Q: The target is cytochrome b-c1 complex subunit 6 from Onchocercidae: MMGDNDEVETQPLTVDEEEVMDSLIKFREECIAHTGKWKKLLDECTERVNSKAKTKESCHYEMVDYIQALDHCAMPKAFAALK

The starting nanobody, numbered sequentially along its chain, is: EVQLVESGGGLVQPGGSLRLSCAASGRTLSGYVVAWFRQAPGQEREFVAGIVWEFDYTLYADSVRGRFTNSRDNSKNTLYLQMNSLRAEDTAVYYCAAYLLLRARDPDDRSNYSYWGQGTLVTVSS

This is the structural model for those sequences.
Amino acid sequence: MMGDNDEVETQPLTVDEEEVMDSLIKFREECIAHTGKWKKLLDECTERVNSKAKTKESCHYEMVDYIQALDHCAMPKAFAALK
Amino acid sequence: EVQLVESGGGLVQPGGSLRLSCAASGRTLSGYVVAWFRQAPGQEREFVAGIVWEFDYTLYADSVRGRFTNSRDNSKNTLYLQMNSLRAEDTAVYYCAAYLLLRARDPDDRSNYSYWGQGTLVTVSS
């Protein structure tokens, strides 16, 4: 049978994914102190972009760099805590 | 699992103001990206404003920057959208949406969002 409408909705988190999420959030909070350099760059970009009425500049790369730095610290701790 | 409920929509005159609320339940919004999208008749849902909850990083679509303000109340697990200087083109159904930030993704891309509210209608008309 052809022509099925395969609209796929993004699924909620499973129980295991929720546990990983809770652990990651906890250790992200702990790791914020180690990411001040990247946070400052993101904050400066955000303030610059949001102060303009119109701009093509985005802070995407600053956000990516910050998340990567934060999770570089937080991910190993979060998974170690889950055993 | 996150459930999102929007409120605060209504009829307002051009130049007026309105404040939308998005109350989340089931889980705290820590770790999530939360955003407002809107859909006018015959249009695709378009990004309006978003926040990376944990970092308080807020971004806006060009069409609303300077007029709309995101804010969060972490104790109430609620996102607000203060809409000022409203125009007829702001008429739309406004949706609150969220996704878990496990890897960097663009907050203005609606395909990244896992949870959606039912929407609240904003009509800007004389």

A: Every structure and binding outcome here is a prediction, with no experimental measurement behind it.

Q: The first candidate is R27P+Y113H. In the binder, CDR1's R27 forms salt bridges with target E18 and D22, while CDR3's Y113 grazes target T10. How does it fare?

A: It is a poorer predicted binder than the start, and no reliable pose emerges. Proline cannot keep the salt bridges and may distort the loop, though either mutation could be responsible.

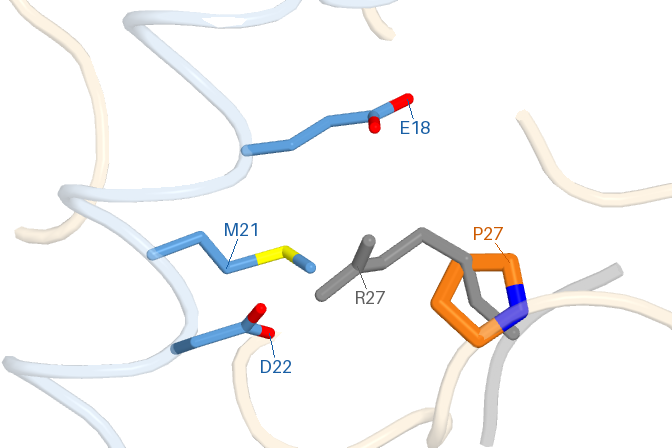
R27P is overlaid on the earlier pose near target E18, M21 and D22, with the old side chain gray, the new one orange and target residues blue. Each close-up shows one of several predicted models, with close polar atoms joined by dashes; the discussion ignores those that don't recur across predictions.

Q: What about S30K, where the CDR1 serine only brushes target I25?

A: It is expected to help, and becomes the running best. The lysine forms a salt bridge with target E29, so its length and positive charge probably exploit an acid that serine cannot reach.

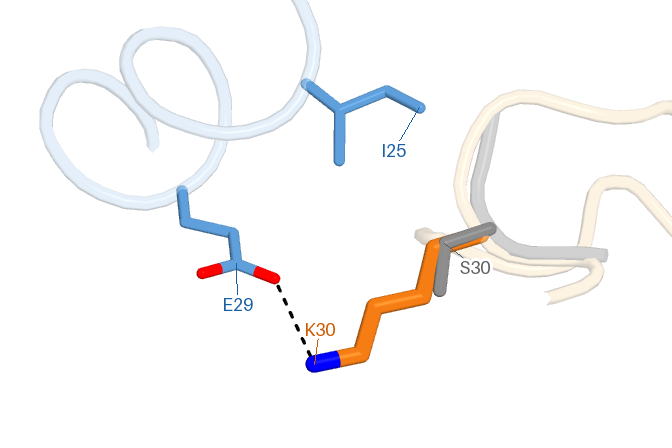
S30K is shown beside target I25 and E29.

Q: S111R+Y113Q changes two CDR3 residues that lightly touch target T10. What happens?

A: This candidate scores far below the running best. It cannot be placed reliably on the target, and such faint original contacts do not explain the drop.

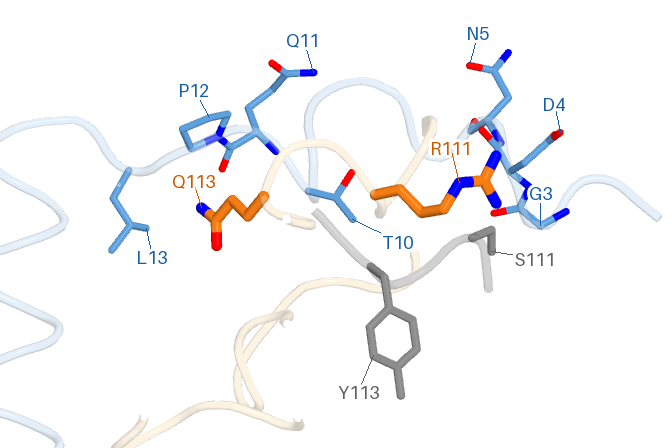
S111R+Y113Q is overlaid on the earlier pose near target T10, Q11, P12 and L13.

Q: Next is E54Q+R105Y. CDR2's E54 rests against target R28, close to the like-charged E29, and CDR3's R105 has a salt bridge with target E9.

A: The pair is predicted to stabilize the complex and is carried forward. Binder Q54 hydrogen-bonds to the backbone of target I25, and binder Y105 lies against target H60, M63, V64 and I67. Relieving charge repulsion and covering a largely nonpolar helix face could both contribute.

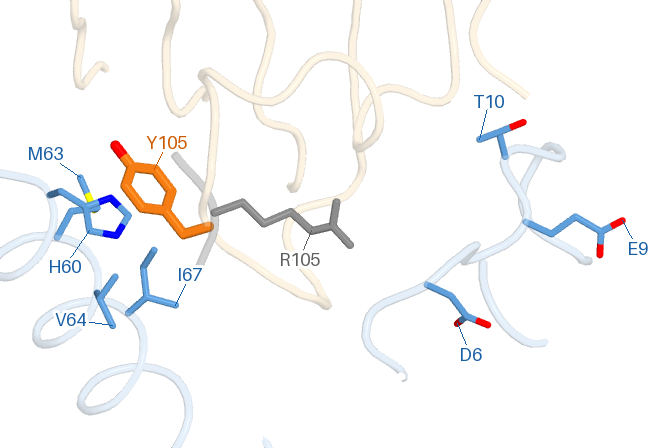
R105Y is shown with target E9, H60, M63, V64 and I67.

Q: Q54E+Y57I restores the glutamate beside target I25 and replaces a CDR2 tyrosine touching target L42, T46 and M63. What is predicted?

A: It is expected to be a weaker binder. Binder E54 loses the backbone hydrogen bond and again sits near target E29, while the isoleucine keeps target L42 and M63 but misses T46. Renewed repulsion is a plausible cause, though it is not isolated.

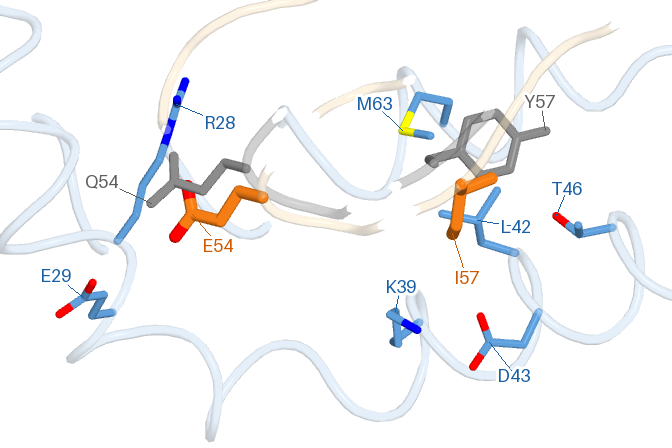
Q54E+Y57I is shown with target R28, E29, L42, T46 and M63.

Q: How about L102G+R103P+Y105L in CDR3? The leucine skims target M21, L24 and M75, the arginine grazes target E17, and the tyrosine covers target H60, M63, V64 and I67.

A: That is expected to hurt badly, and it yields no dependable pose. Flexible glycine beside restrictive proline may reshape the loop just as it loses an aromatic ring.

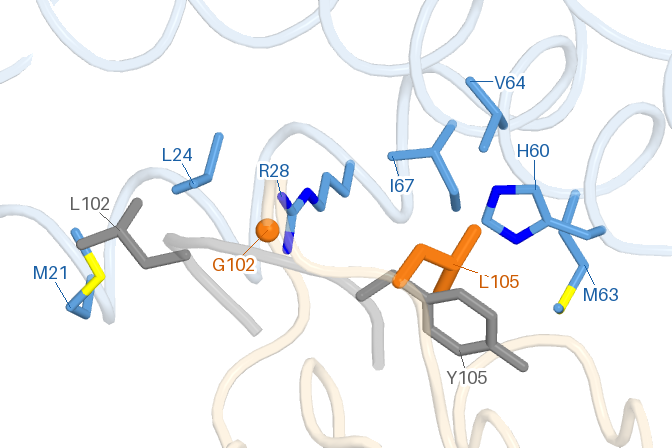
L102G+Y105L is shown with target M21, L24, H60, M63, V64 and I67.

Q: P107F+S114A alters two CDR3 residues with no lasting target contact. Does it matter?

A: It gives a better predicted binder, the new running best. Binder F107 meets target H60, while binder A114 still has no steady partner. Binder Y57 also gains a hydrogen bond to the backbone of target H60, although binder Q54 loses its own to target I25. The added aromatic surface may account for the gain, but the mutations are not separated.

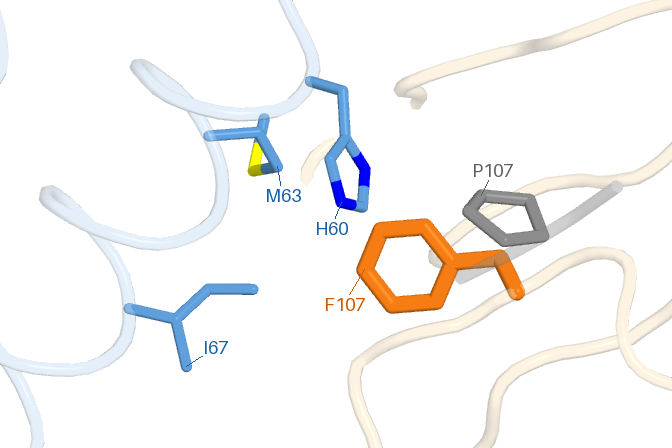
P107F is shown with target H60, M63 and I67.

Q: In Y57N+L101V, the tyrosine touches target C59 and M63 besides making that hydrogen bond. The CDR3 leucine contacts target I67 and bonds through its backbone to target R28. What follows?

A: The pair is predicted to destabilize the complex greatly. The pose shifts, with the asparagine touching target L42 and hydrogen-bonding to T46. The valine keeps target I67 but loses the bond to R28, perhaps because branching near the backbone changes the loop's shape.

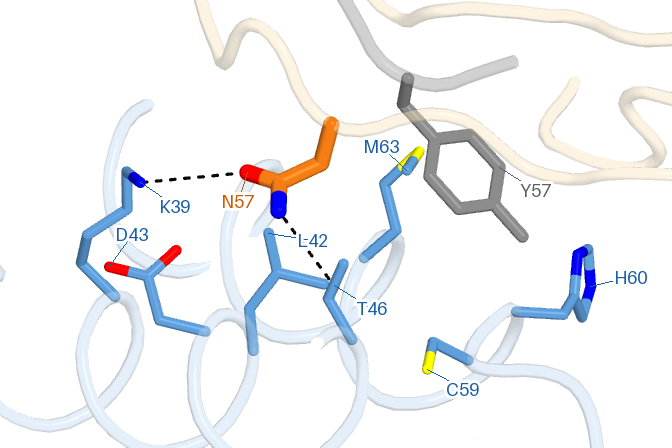
Y57N is shown with target L42, T46, C59, H60 and M63.

Q: And N112L alone, at a CDR3 position without steady target contact?

A: It scores below the running best. Leucine finds no partner either, so the contacts do not explain the result.

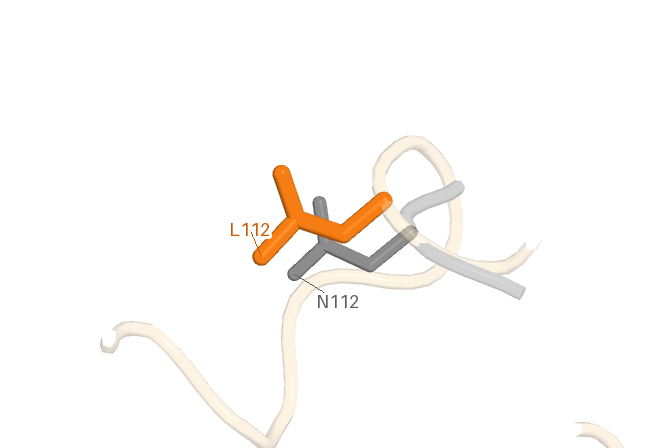
N112L is shown with no target residue close enough to draw.

Q: Consider K30S+L102Y+Y105R. At this point the lysine touches target I25, the leucine target E17 and M21, and the tyrosine target V64 and Q68.

A: This is a much poorer predicted binder. In a shifted pose, the new tyrosine meets target P12 and V20, but the serine only grazes target I25, and the arginine target H60 and V64. Undoing two retained mutations probably costs useful packing, and leaves the effect of L102Y unclear.

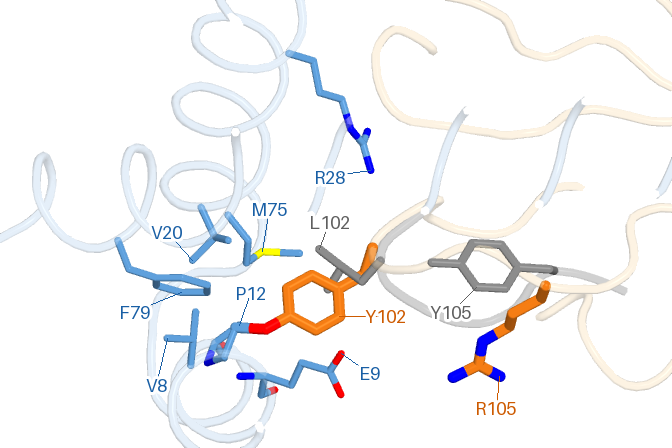
L102Y+Y105R is shown with target E9, P12, V20, M75 and F79.

Q: What of Y57Q+L100W+L102Y? Binder Y57 contacts target C59, H60 and M63. Both CDR3 leucines touch target E17 and M21, and the first also reaches E18.

A: It is expected to be a stronger binder, and all three mutations are kept. The pose shifts, setting the tryptophan against target L13, E17, V20 and M21, the new tyrosine against target L24, M75 and F79, and the glutamine against target L42 and M63. Larger rings plausibly cover these mostly hydrophobic patches more fully, though no single mutation can take the credit.

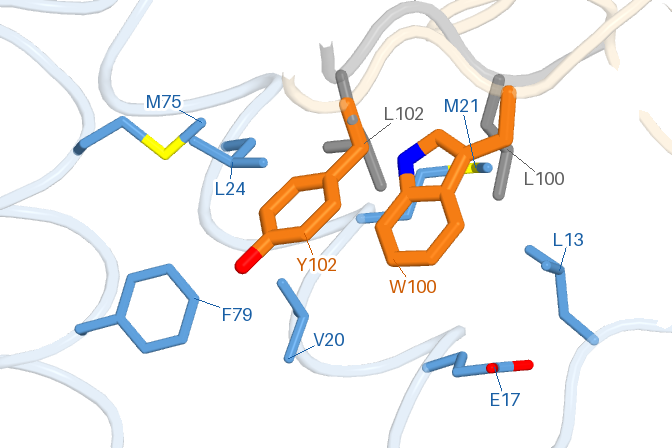
L100W+L102Y is shown with target L13, E17, V20, M21, L24, M75 and F79.

Q: Now comes L101R+Y105F+F107Y. The leucine rests on target R28 and bonds to it through its backbone. The tyrosine touches target I67 and Q68 and hydrogen-bonds to D71, while the phenylalanine covers target M63, V64 and I67.

A: It scores far below the running best, without a trustworthy pose. Arginine may repel target R28, position 105 loses its hydroxyl, and position 107 brings one to a nonpolar patch. Any of these could matter.

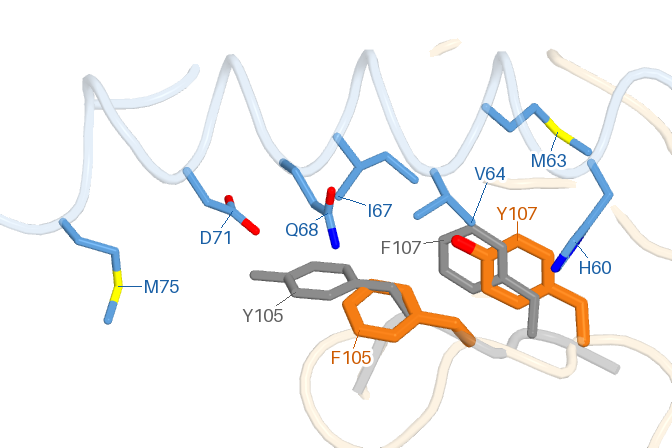
Y105F+F107Y is shown with target M63, V64, I67, Q68 and D71.

Q: In R27Y+Y32T+T58S, the arginine now only brushes target L13 and E18, the CDR1 tyrosine touches target M21, and the CDR2 threonine grazes target M63. What is the result?

A: Predicted binding is about the same, so the running best stays. Binder Y27 hydrogen-bonds to target E18, binder T32 has no steady contact, and binder S58 still grazes target M63. The new bond may offset lost packing, including some at binder W100 and Y102.

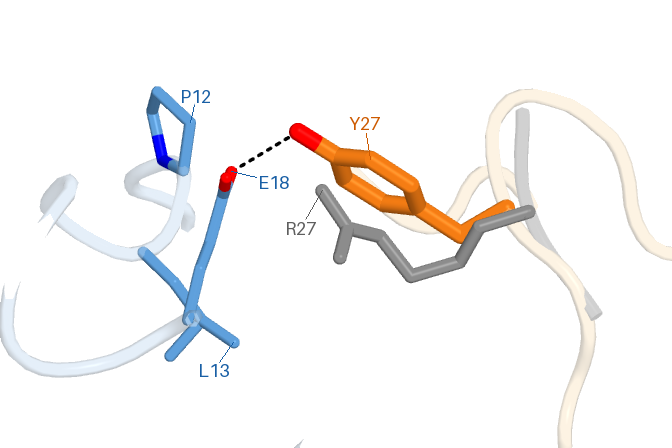
R27Y is shown with target P12, L13 and E18.

Q: What about G31H+L59R+Y105V? The CDR1 glycine skims target I25 and R28, the CDR2 leucine lies on target H60 and M63, and the tyrosine meets target I67, Q68 and D71.

A: Together they are expected to hurt severely, and no reliable pose is found. Histidine could crowd the interface, arginine puts charge where a nonpolar side chain sits, and valine lacks the tyrosine's reach and hydroxyl.

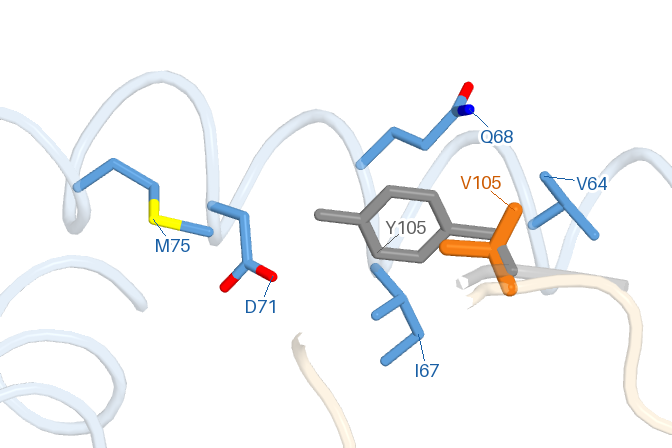
Y105V is overlaid on the earlier pose near target V64, I67, Q68, D71 and M75.

Q: Y102K+Y105F replaces the tyrosine on target L24, M75 and F79 and the one bonded to target D71. How does that compare?

A: It is expected to be a far weaker binder. The lysine makes no lasting contact, while the phenylalanine lies on target V64, I67 and Q68 without the bond to D71. Uncovering the hydrophobic patch and losing that bond are both likely costs.

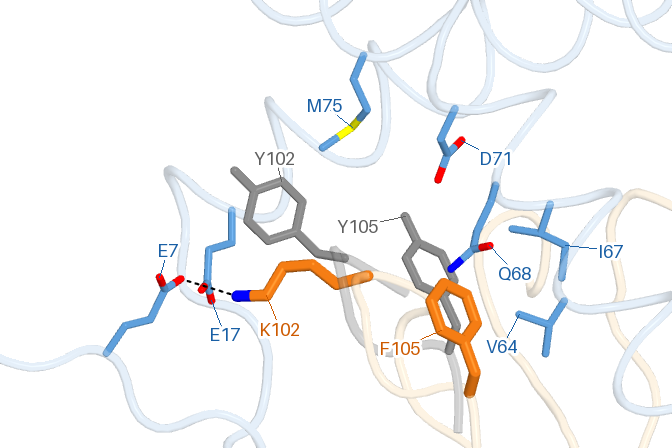
Y102K+Y105F is shown with target E17, V64, I67, Q68, D71 and M75.

Q: What does N112L do in the present running best, where the asparagine still has no steady partner?

A: It scores about level and is not kept. The leucine makes no steady contact, though binder Y105 gains one with target V64. Its earlier penalty apparently depends on the surrounding design.

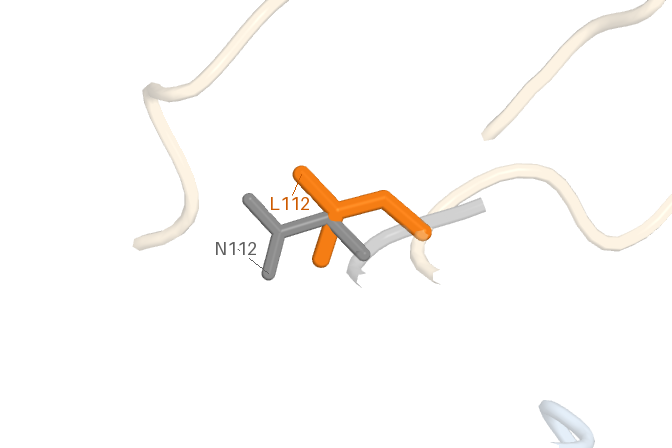
N112L appears with no target residue near enough to draw.

Q: And V33A, at a CDR1 valine that makes no lasting target contact?

A: Predicted binding is essentially unchanged, and the valine stays. Alanine does not engage the target either, suggesting that this side chain contributes little to the interface.

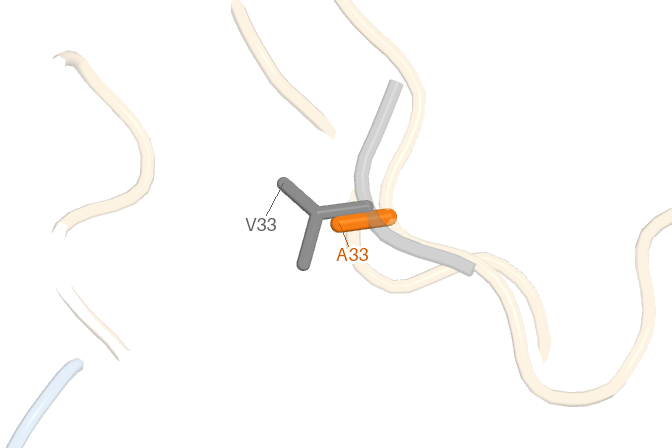
V33A is shown with no target residue within drawing range.

Q: Y105I+F107Y changes the tyrosine on target I67, Q68 and D71 and the phenylalanine on target M63, V64 and I67. What is expected?

A: It is predicted to destabilize the complex substantially, leaving the pose uncertain. Isoleucine cannot supply the hydrogen bond to target D71, and a hydroxyl at binder position 107 may be costly to bury.

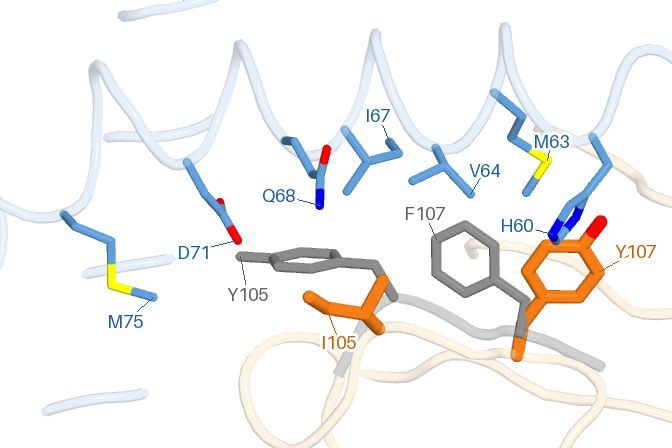
Y105I+F107Y is overlaid on the earlier pose near target M63, V64, I67, Q68 and D71.

Q: In R27K+K30I+L59I, the arginine grazes target L13 and E18, the lysine touches target I25, and the leucine contacts target H60 and M63. How does it do?

A: It is a poorer predicted binder. Binder K27 forms a salt bridge with target E18 and both isoleucines keep their predecessors' partners, so the contacts offer no clear reason.

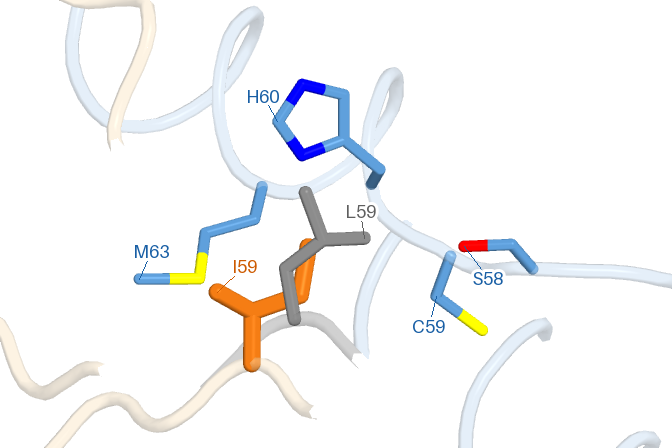
L59I is shown with target S58, C59, H60 and M63.

Q: Which design is best overall?

A: The one carrying S30K+E54Q+Y57Q+L100W+L102Y+R105Y+P107F+S114A is expected to be a far stronger binder than the start, and its interface is modelled with confidence. Its sequence is: EVQLVESGGGLVQPGGSLRLSCAASGRTLKGYVVAWFRQAPGQEREFVAGIVWQFDQTLYADSVRGRFTNSRDNSKNTLYLQMNSLRAEDTAVYYCAAYWLYRAYDFDDRSNYAYWGQGTLVTVSS

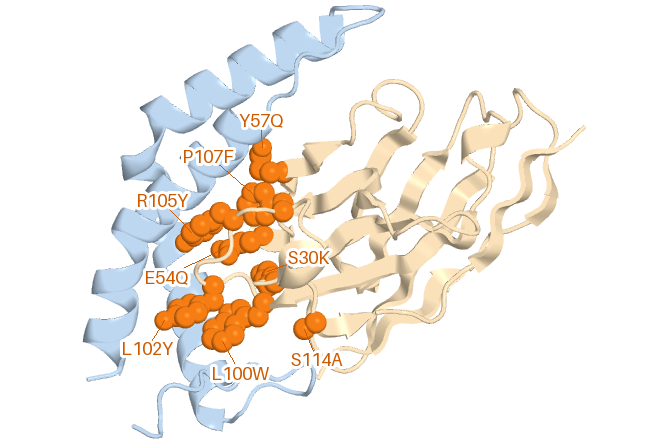
The whole final complex is shown with the target pale blue, the binder pale orange and the side chains that differ from the start as orange spheres.

Q: What does this target want from a binder?

A: The predictions favor aromatic CDR3 side chains spread over the target's largely nonpolar helical surfaces. Binder W100 covers target L13, V20 and M21, binder Y102 covers target L24, M75 and F79, and binder F107 covers target M63, V64 and I67. Binder Y105 combines packing with a hydrogen bond to target D71, and the backbone of binder L101 bonds to target R28.

Around that core, they favor lysine at binder position 30 and neutral glutamine at 54, both near target I25 and E29. In CDR2, F55 rests on target R28, I32 and L70, while binder V52, Q57 and L59 gather around target M63.

They disfavor negative charge beside target E29, as well as combinations that put charge on the hydrophobic contacts, introduce proline or glycine into the binding loops, or replace binder L101, Y105 or Y113. Most of these mutations come in groups, so the overall pattern is better supported than any one residue's share. Only S30K is predicted to help in isolation.